The target is holo-[acyl-carrier-protein] synthase: MIKGLGVDIAEIDRVRKIYGKHPKFVDKILNPDEIEVFDSLNTEKQKMTYLTGRFSSKESFTKAMGTGLGKIGFHDLSILNHPSGQPYIKTDIFDGNIQISISDTDELVITEVIIEEE

Starting nanobody, numbered sequentially along the chain: QVQLVESGGGVVQPGRSLRLSCAASGFTYRAFEEGWYRQAPGKQRELVASIIVIIDLPNYADSVKGRFTISRDNSKNTMYLQMNSLKPEDTAVYYCARTNSLSSFSLEGVEYWGQGTQVTVSS

All structures and effects on binding are computed predictions, unconfirmed by experiment.

## Variant 1: L57D and S104T

If L57D and S104T are introduced, predicted binding improves over the starting design. In CDR2, L57 only rests against target H22, whereas aspartate also hydrogen-bonds to it and forms a salt bridge with target K21. Position 104 in CDR3 still just grazes target E11 and R14. The new polar bonds are a plausible cause, though neither replacement is tested alone. This variant becomes the reference.

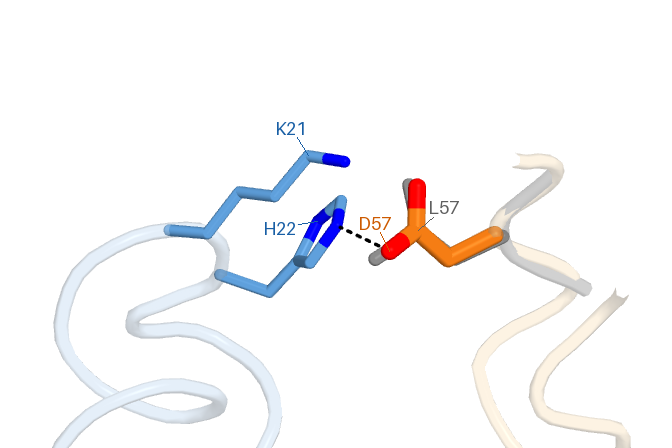
L57D beside target K21 and H22, with the old side chain gray, the new one orange and target residues blue. These views use one predicted model apiece and draw its polar contacts as dashes; the description keeps to bonds found in a majority of the models.

## Variant 2: S101R

After S101R, the binder is predicted to hold the target more tightly than the reference does. This CDR3 serine has no stable contact, and arginine only brushes target D8 and I9. The benefit may be indirect: binder L102 trades its backbone hydrogen bond to target R14 for one to the E11 backbone, and binder S103 settles against E11. S101R is kept.

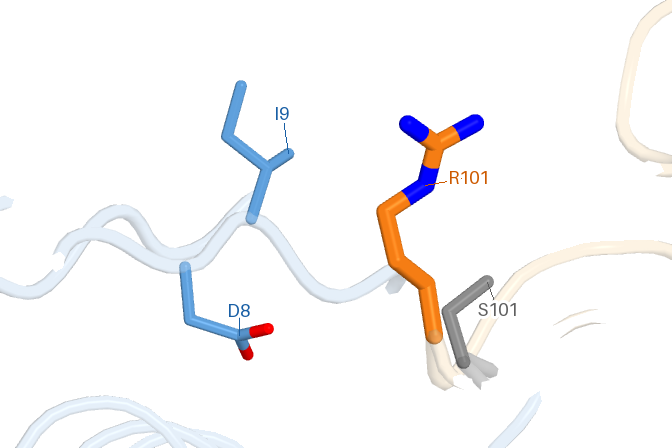
S101R beside target D8 and I9.

## Variant 3: E33W and P58Y

The prediction for E33W with P58Y is greatly impaired binding. In the reference, E33 in CDR1 forms a salt bridge with target R14, while P58 in CDR2 makes no lasting contact. The variant cannot be placed reliably on the target, so the loss of that charge pair is only a suspected cause. Both replacements are dropped.

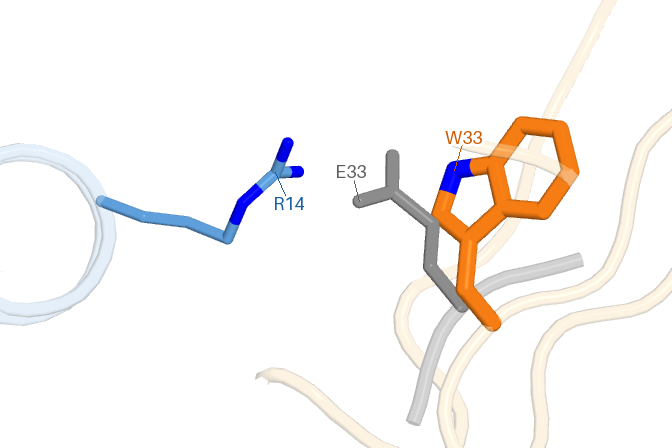
E33W with target R14.

## Variant 4: L102A and S103V

The predicted effect of L102A and S103V on binding, judged against the reference, is an improvement. In CDR3, alanine gives up leucine's contacts with target R14 and V15 but keeps F55 and the backbone bond to E11. Valine lies against E11 as serine did, and binder I55 gains target K28. A smaller residue beside a strand-favoring valine may seat the loop better. Both are carried forward.

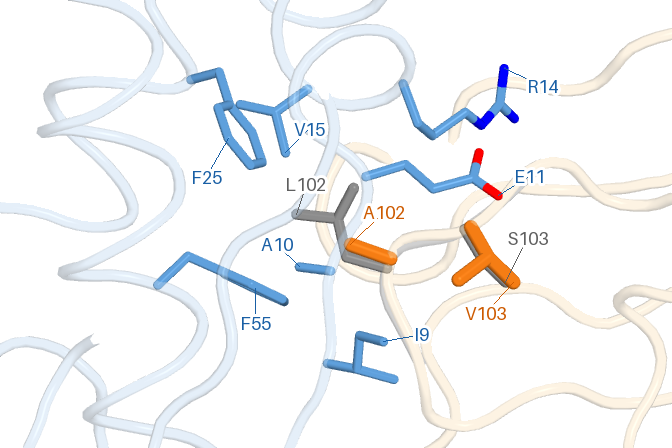
L102A and S103V near target E11, R14, V15 and F55.

## Variant 5: I52Y and T104I

If I52Y and T104I are introduced, predicted binding falls sharply. In CDR2, tyrosine retains the contact with target I18 and adds a hydrogen bond to R14. Binder T104 by now hydrogen-bonds to target E11 through both backbone and side chain; isoleucine keeps only the backbone bond and leans on R14. The lost hydroxyl or crowding around R14 could be responsible. The reference stands.

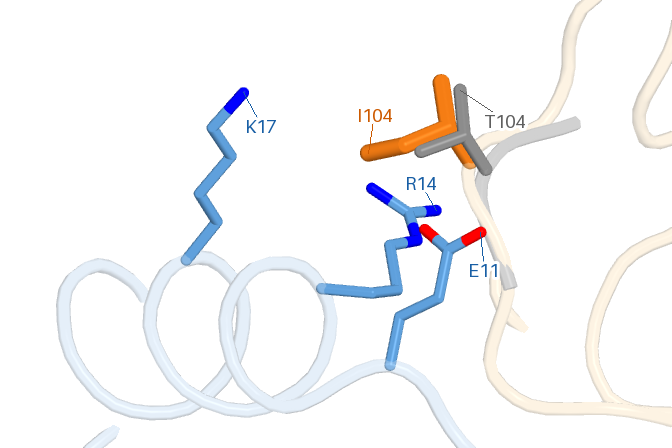
T104I beside target E11, R14 and K17.

## Variant 6: I54E and N100I

After I54E and N100I, the modelled hold on the target is looser than the reference's. I54 in CDR2 sits against target F25, K28 and F74, and glutamate retains only F74. Position 100 in CDR3 skims target E59 either way. A carboxylate probably suits this largely nonpolar patch poorly, although N100I may contribute. Neither is kept.

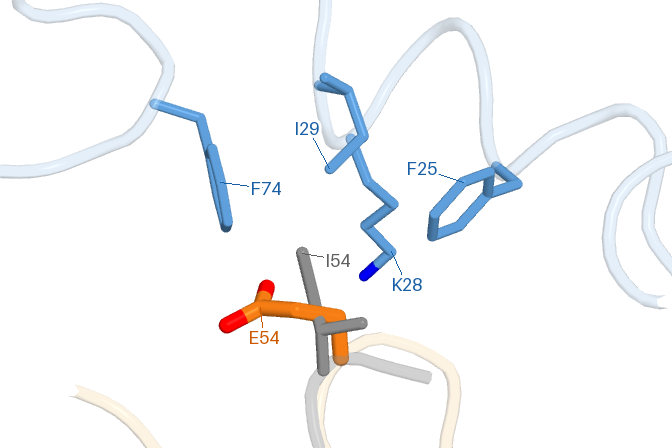
I54E among target F25, K28, I29 and F74.

## Variant 7: E33W

For E33W alone, the prediction is severely impaired binding, with no reliable placement on the target. This replacement is therefore damaging even without P58Y. Tryptophan cannot reproduce glutamate's salt bridge to target R14, though its bulk may matter as well as the missing charge. Binder E33 stays.

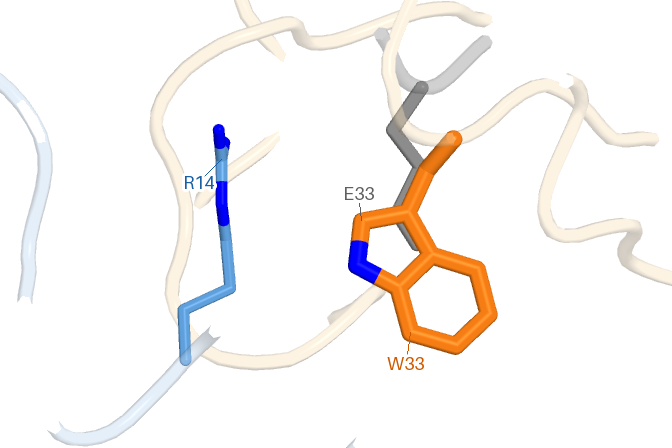
E33W with target R14.

## Variant 8: I54D and A102F

The computed effect of I54D and A102F is a large reduction in binding. No dependable bound arrangement emerges, so only the old contacts offer clues. Aspartate puts a charge where isoleucine met target F25 and F74, and phenylalanine adds bulk where alanine fitted against target F55. Either could be harmful, and both are discarded.

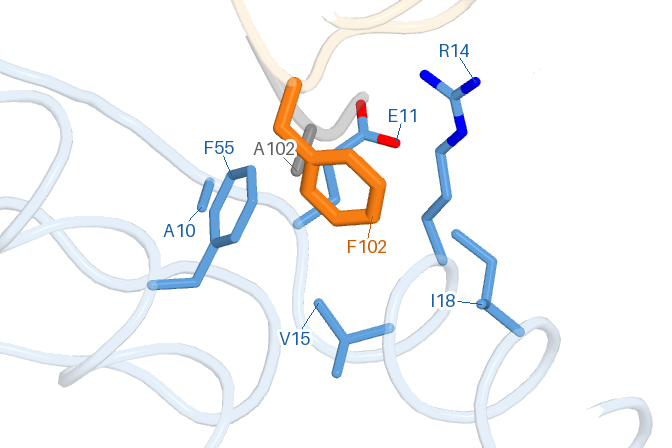
A102F with target A10, E11, R14, V15, I18 and F55.

## Variant 9: Y29S and V53L

If Y29S and V53L are introduced, binding is expected to improve. Y29 in CDR1 lies on target T62 and K63, while serine only grazes K63 and L69. Position 53 in CDR2 has no persistent contact before or after. Nearby, binder R30 gains packing against target E59, and binder I54 reaches target I29, so the benefit may come from better-seated neighbors. This variant becomes the reference.

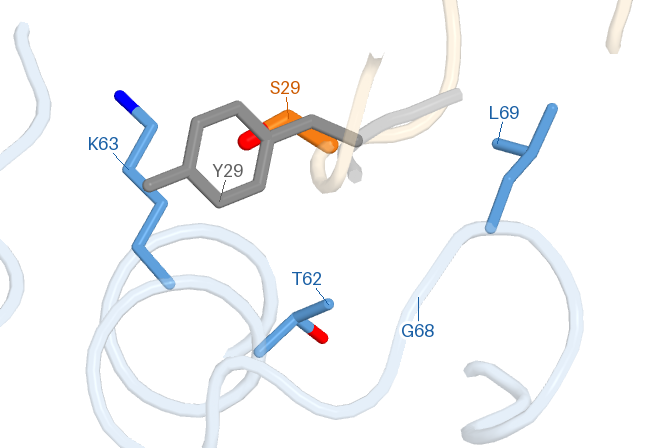
Y29S near target T62, K63, G68 and L69.

## Variant 10: S29E and A102W

After S29E and A102W, the binder is predicted to hold on far more loosely than the reference. Glutamate rests against target K63. Tryptophan keeps alanine's contacts and spreads over target A10, R14, V15, I18 and F25, but binder F32 loses target F55. The large ring may compete with F32 for the same surface, so touching more residues need not help. Neither replacement is retained.

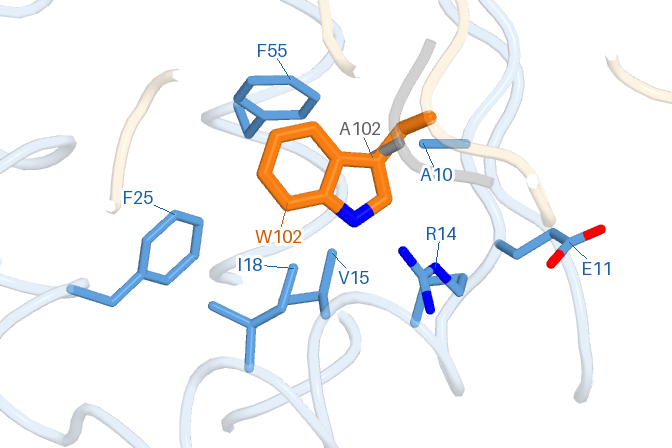
A102W among target A10, E11, R14, V15, I18, F25 and F55.

## Variant 11: I54W and D57Y

The prediction for I54W with D57Y is impaired binding. Tryptophan keeps isoleucine's partners and adds target F55, while tyrosine gives up aspartate's salt bridge to target K21 and hydrogen bond to H22. Binder R30 also loses its bonds to target E59 and I72. The extra aromatic surface apparently does not repay these losses, and the reference is unchanged.

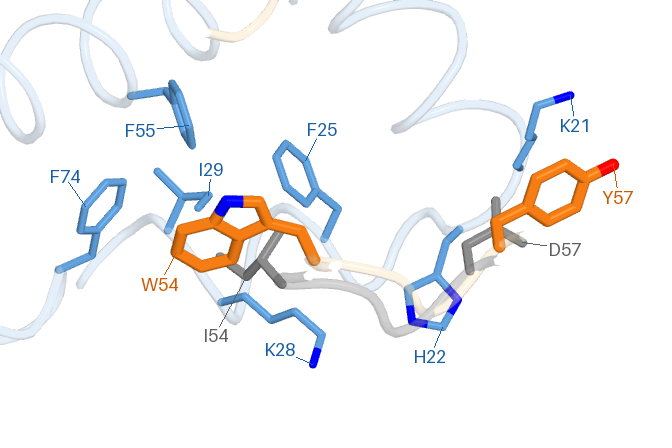
I54W and D57Y near target K21, H22, F25, F55 and F74.

## Variant 12: A102Y and V103Q

Judged against the reference, A102Y and V103Q greatly reduce predicted binding. Tyrosine reaches target A10, V15 and I18 but lacks alanine's backbone bond to E11. Glutamine loses valine's contact with E11 and merely brushes target R14. Together they appear to loosen CDR3 from the target strand, and both are dropped.

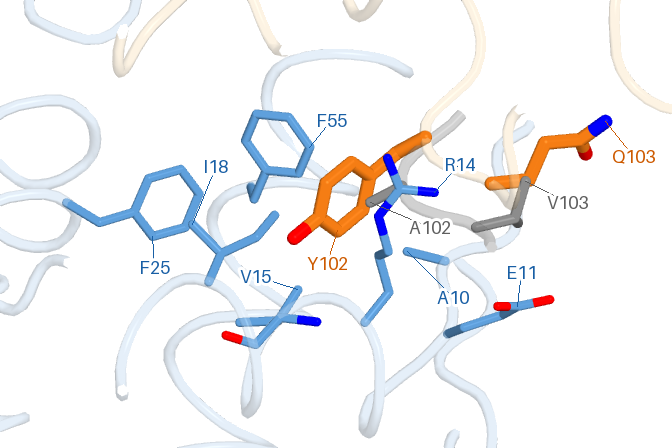
A102Y and V103Q near target A10, E11, R14, V15, I18 and F55.

## Variant 13: I52L and D57P

If I52L and D57P are introduced, modelled binding weakens. Leucine meets target I18 as isoleucine does. Proline stays against target H22 but loses the hydrogen bond to it and the salt bridge to K21. That loss is the likelier explanation, although proline may also constrain CDR2. The reference stands.

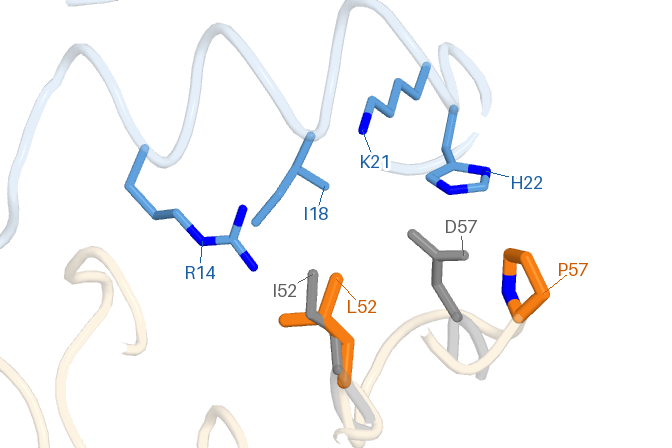
D57P and I52L beside target R14, I18, K21 and H22.

## Variant 14: R30L and R101Y

After R30L and R101Y, the predicted grip is looser than the reference's. R30 in CDR1 forms a salt bridge with target E59, hydrogen-bonds to the I72 backbone and lies against F74; leucine instead touches target L69 and G70. Tyrosine at 101 makes fuller contact with target D8 and I9, which may not offset the withdrawal from R30's site. Neither is kept.

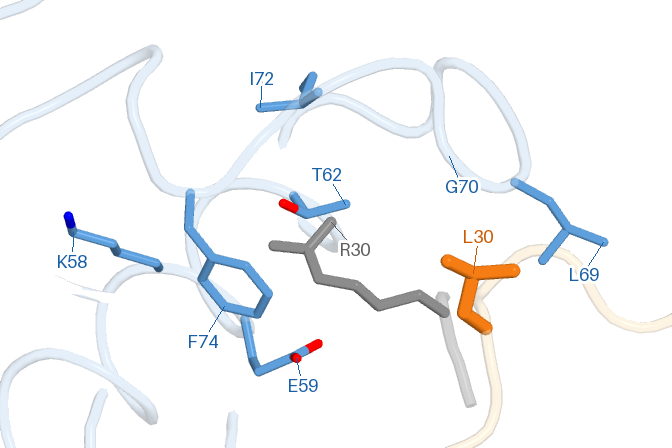
R30L near target E59, L69, G70, I72 and F74.

## Variant 15: R101H and V103L

For R101H with V103L, the computed result is strongly impaired binding. Position 101 shifts from a glancing contact with target D8 and I9 to one with K63. Leucine loses valine's packing against target E11 and only skims R14. This suggests that CDR3 sits differently, without showing which replacement moves it. Both are discarded.

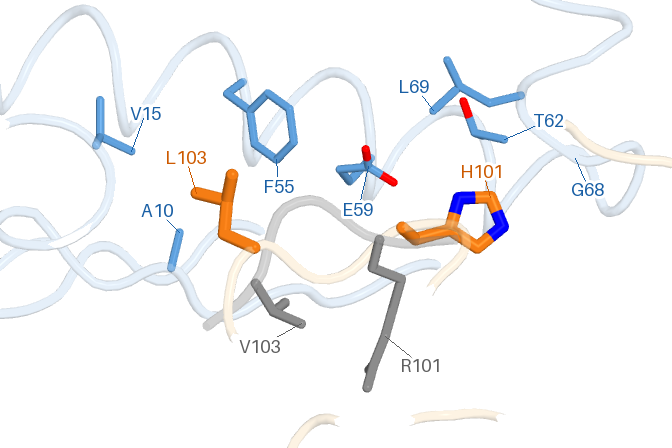
V103L and R101H, with the old binder laid onto the new pose, near target A10, V15, F55 and E59.

## Variant 16: F27I and T104E

The predicted effect of F27I and T104E on binding is roughly neutral. In CDR1, isoleucine rests on target L69, which phenylalanine hardly reaches. Glutamate keeps the backbone bond to target E11 and exchanges threonine's side-chain bond for a salt bridge with target K17. Gains and losses may cancel, and the reference is retained.

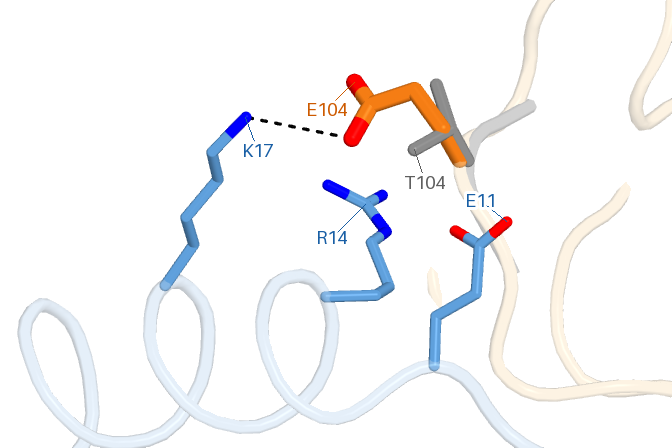
T104E beside target E11, R14 and K17.

## Variant 17: F27A and R30M

If F27A and R30M are introduced, predicted binding stays about the same. Position 27 remains peripheral, now grazing target G66 and T67. Methionine loses arginine's polar bonds but lies along target K58, I72, G73 and F74, while binder F32 gains target R14. A long, flexible side chain that still reaches I72 and F74 may compensate for the missing salt bridge. Neither replacement is adopted.

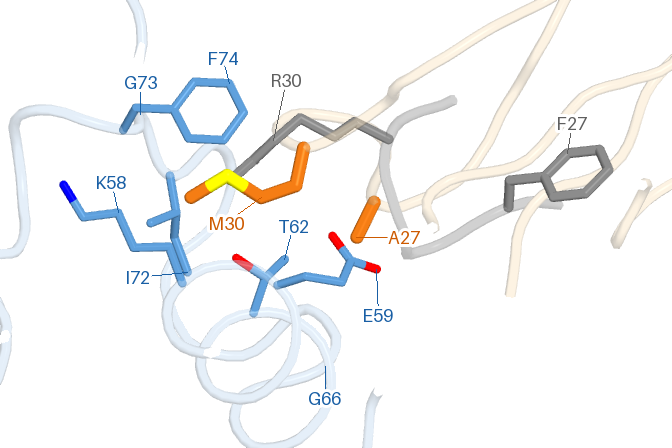
R30M and F27A near target K58, E59, G66, I72, G73 and F74.

## What the target wants from a binder

The best design is variant 9, which carries Y29S, V53L, L57D, S101R, L102A, S103V and S104T. It is predicted to bind far better than the start, with a confidently modelled interface.

Final sequence: QVQLVESGGGVVQPGRSLRLSCAASGFTSRAFEEGWYRQAPGKQRELVASIILIIDDPNYADSVKGRFTISRDNSKNTMYLQMNSLKPEDTAVYYCARTNRAVTFSLEGVEYWGQGTQVTVSS

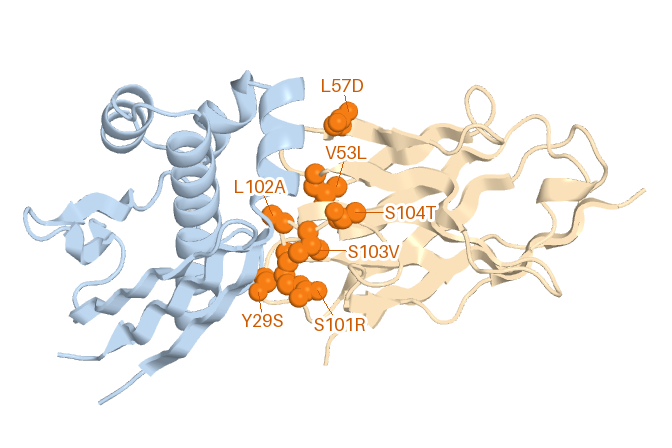
The final complex, with the target pale blue, the binder pale orange and side chains that differ from the start as orange spheres.

The predictions favor a nonpolar center, with binder F32 against target I18 and F55, binder I52 against I18, and binder I54 and I55 covering the patch around target F25 and K28. Around it they favor acidic residues at binder 33, paired with target R14, and at 57, paired with target K21 and H22. Binder position 30 appears to need a long side chain that reaches target I72 and F74: arginine serves, and methionine is tolerated alongside F27A. In CDR3, they favor arginine at 101, followed by a small alanine, a valine and a hydrogen-bonding threonine that together hold the loop against target E11.

The clearest replacement to avoid is E33W. The predictions also disfavor aromatic residues at binder 102, acids at 54, loss of aspartate at 57, and changes that pull 103 away from target E11, although these lessons all come from paired replacements.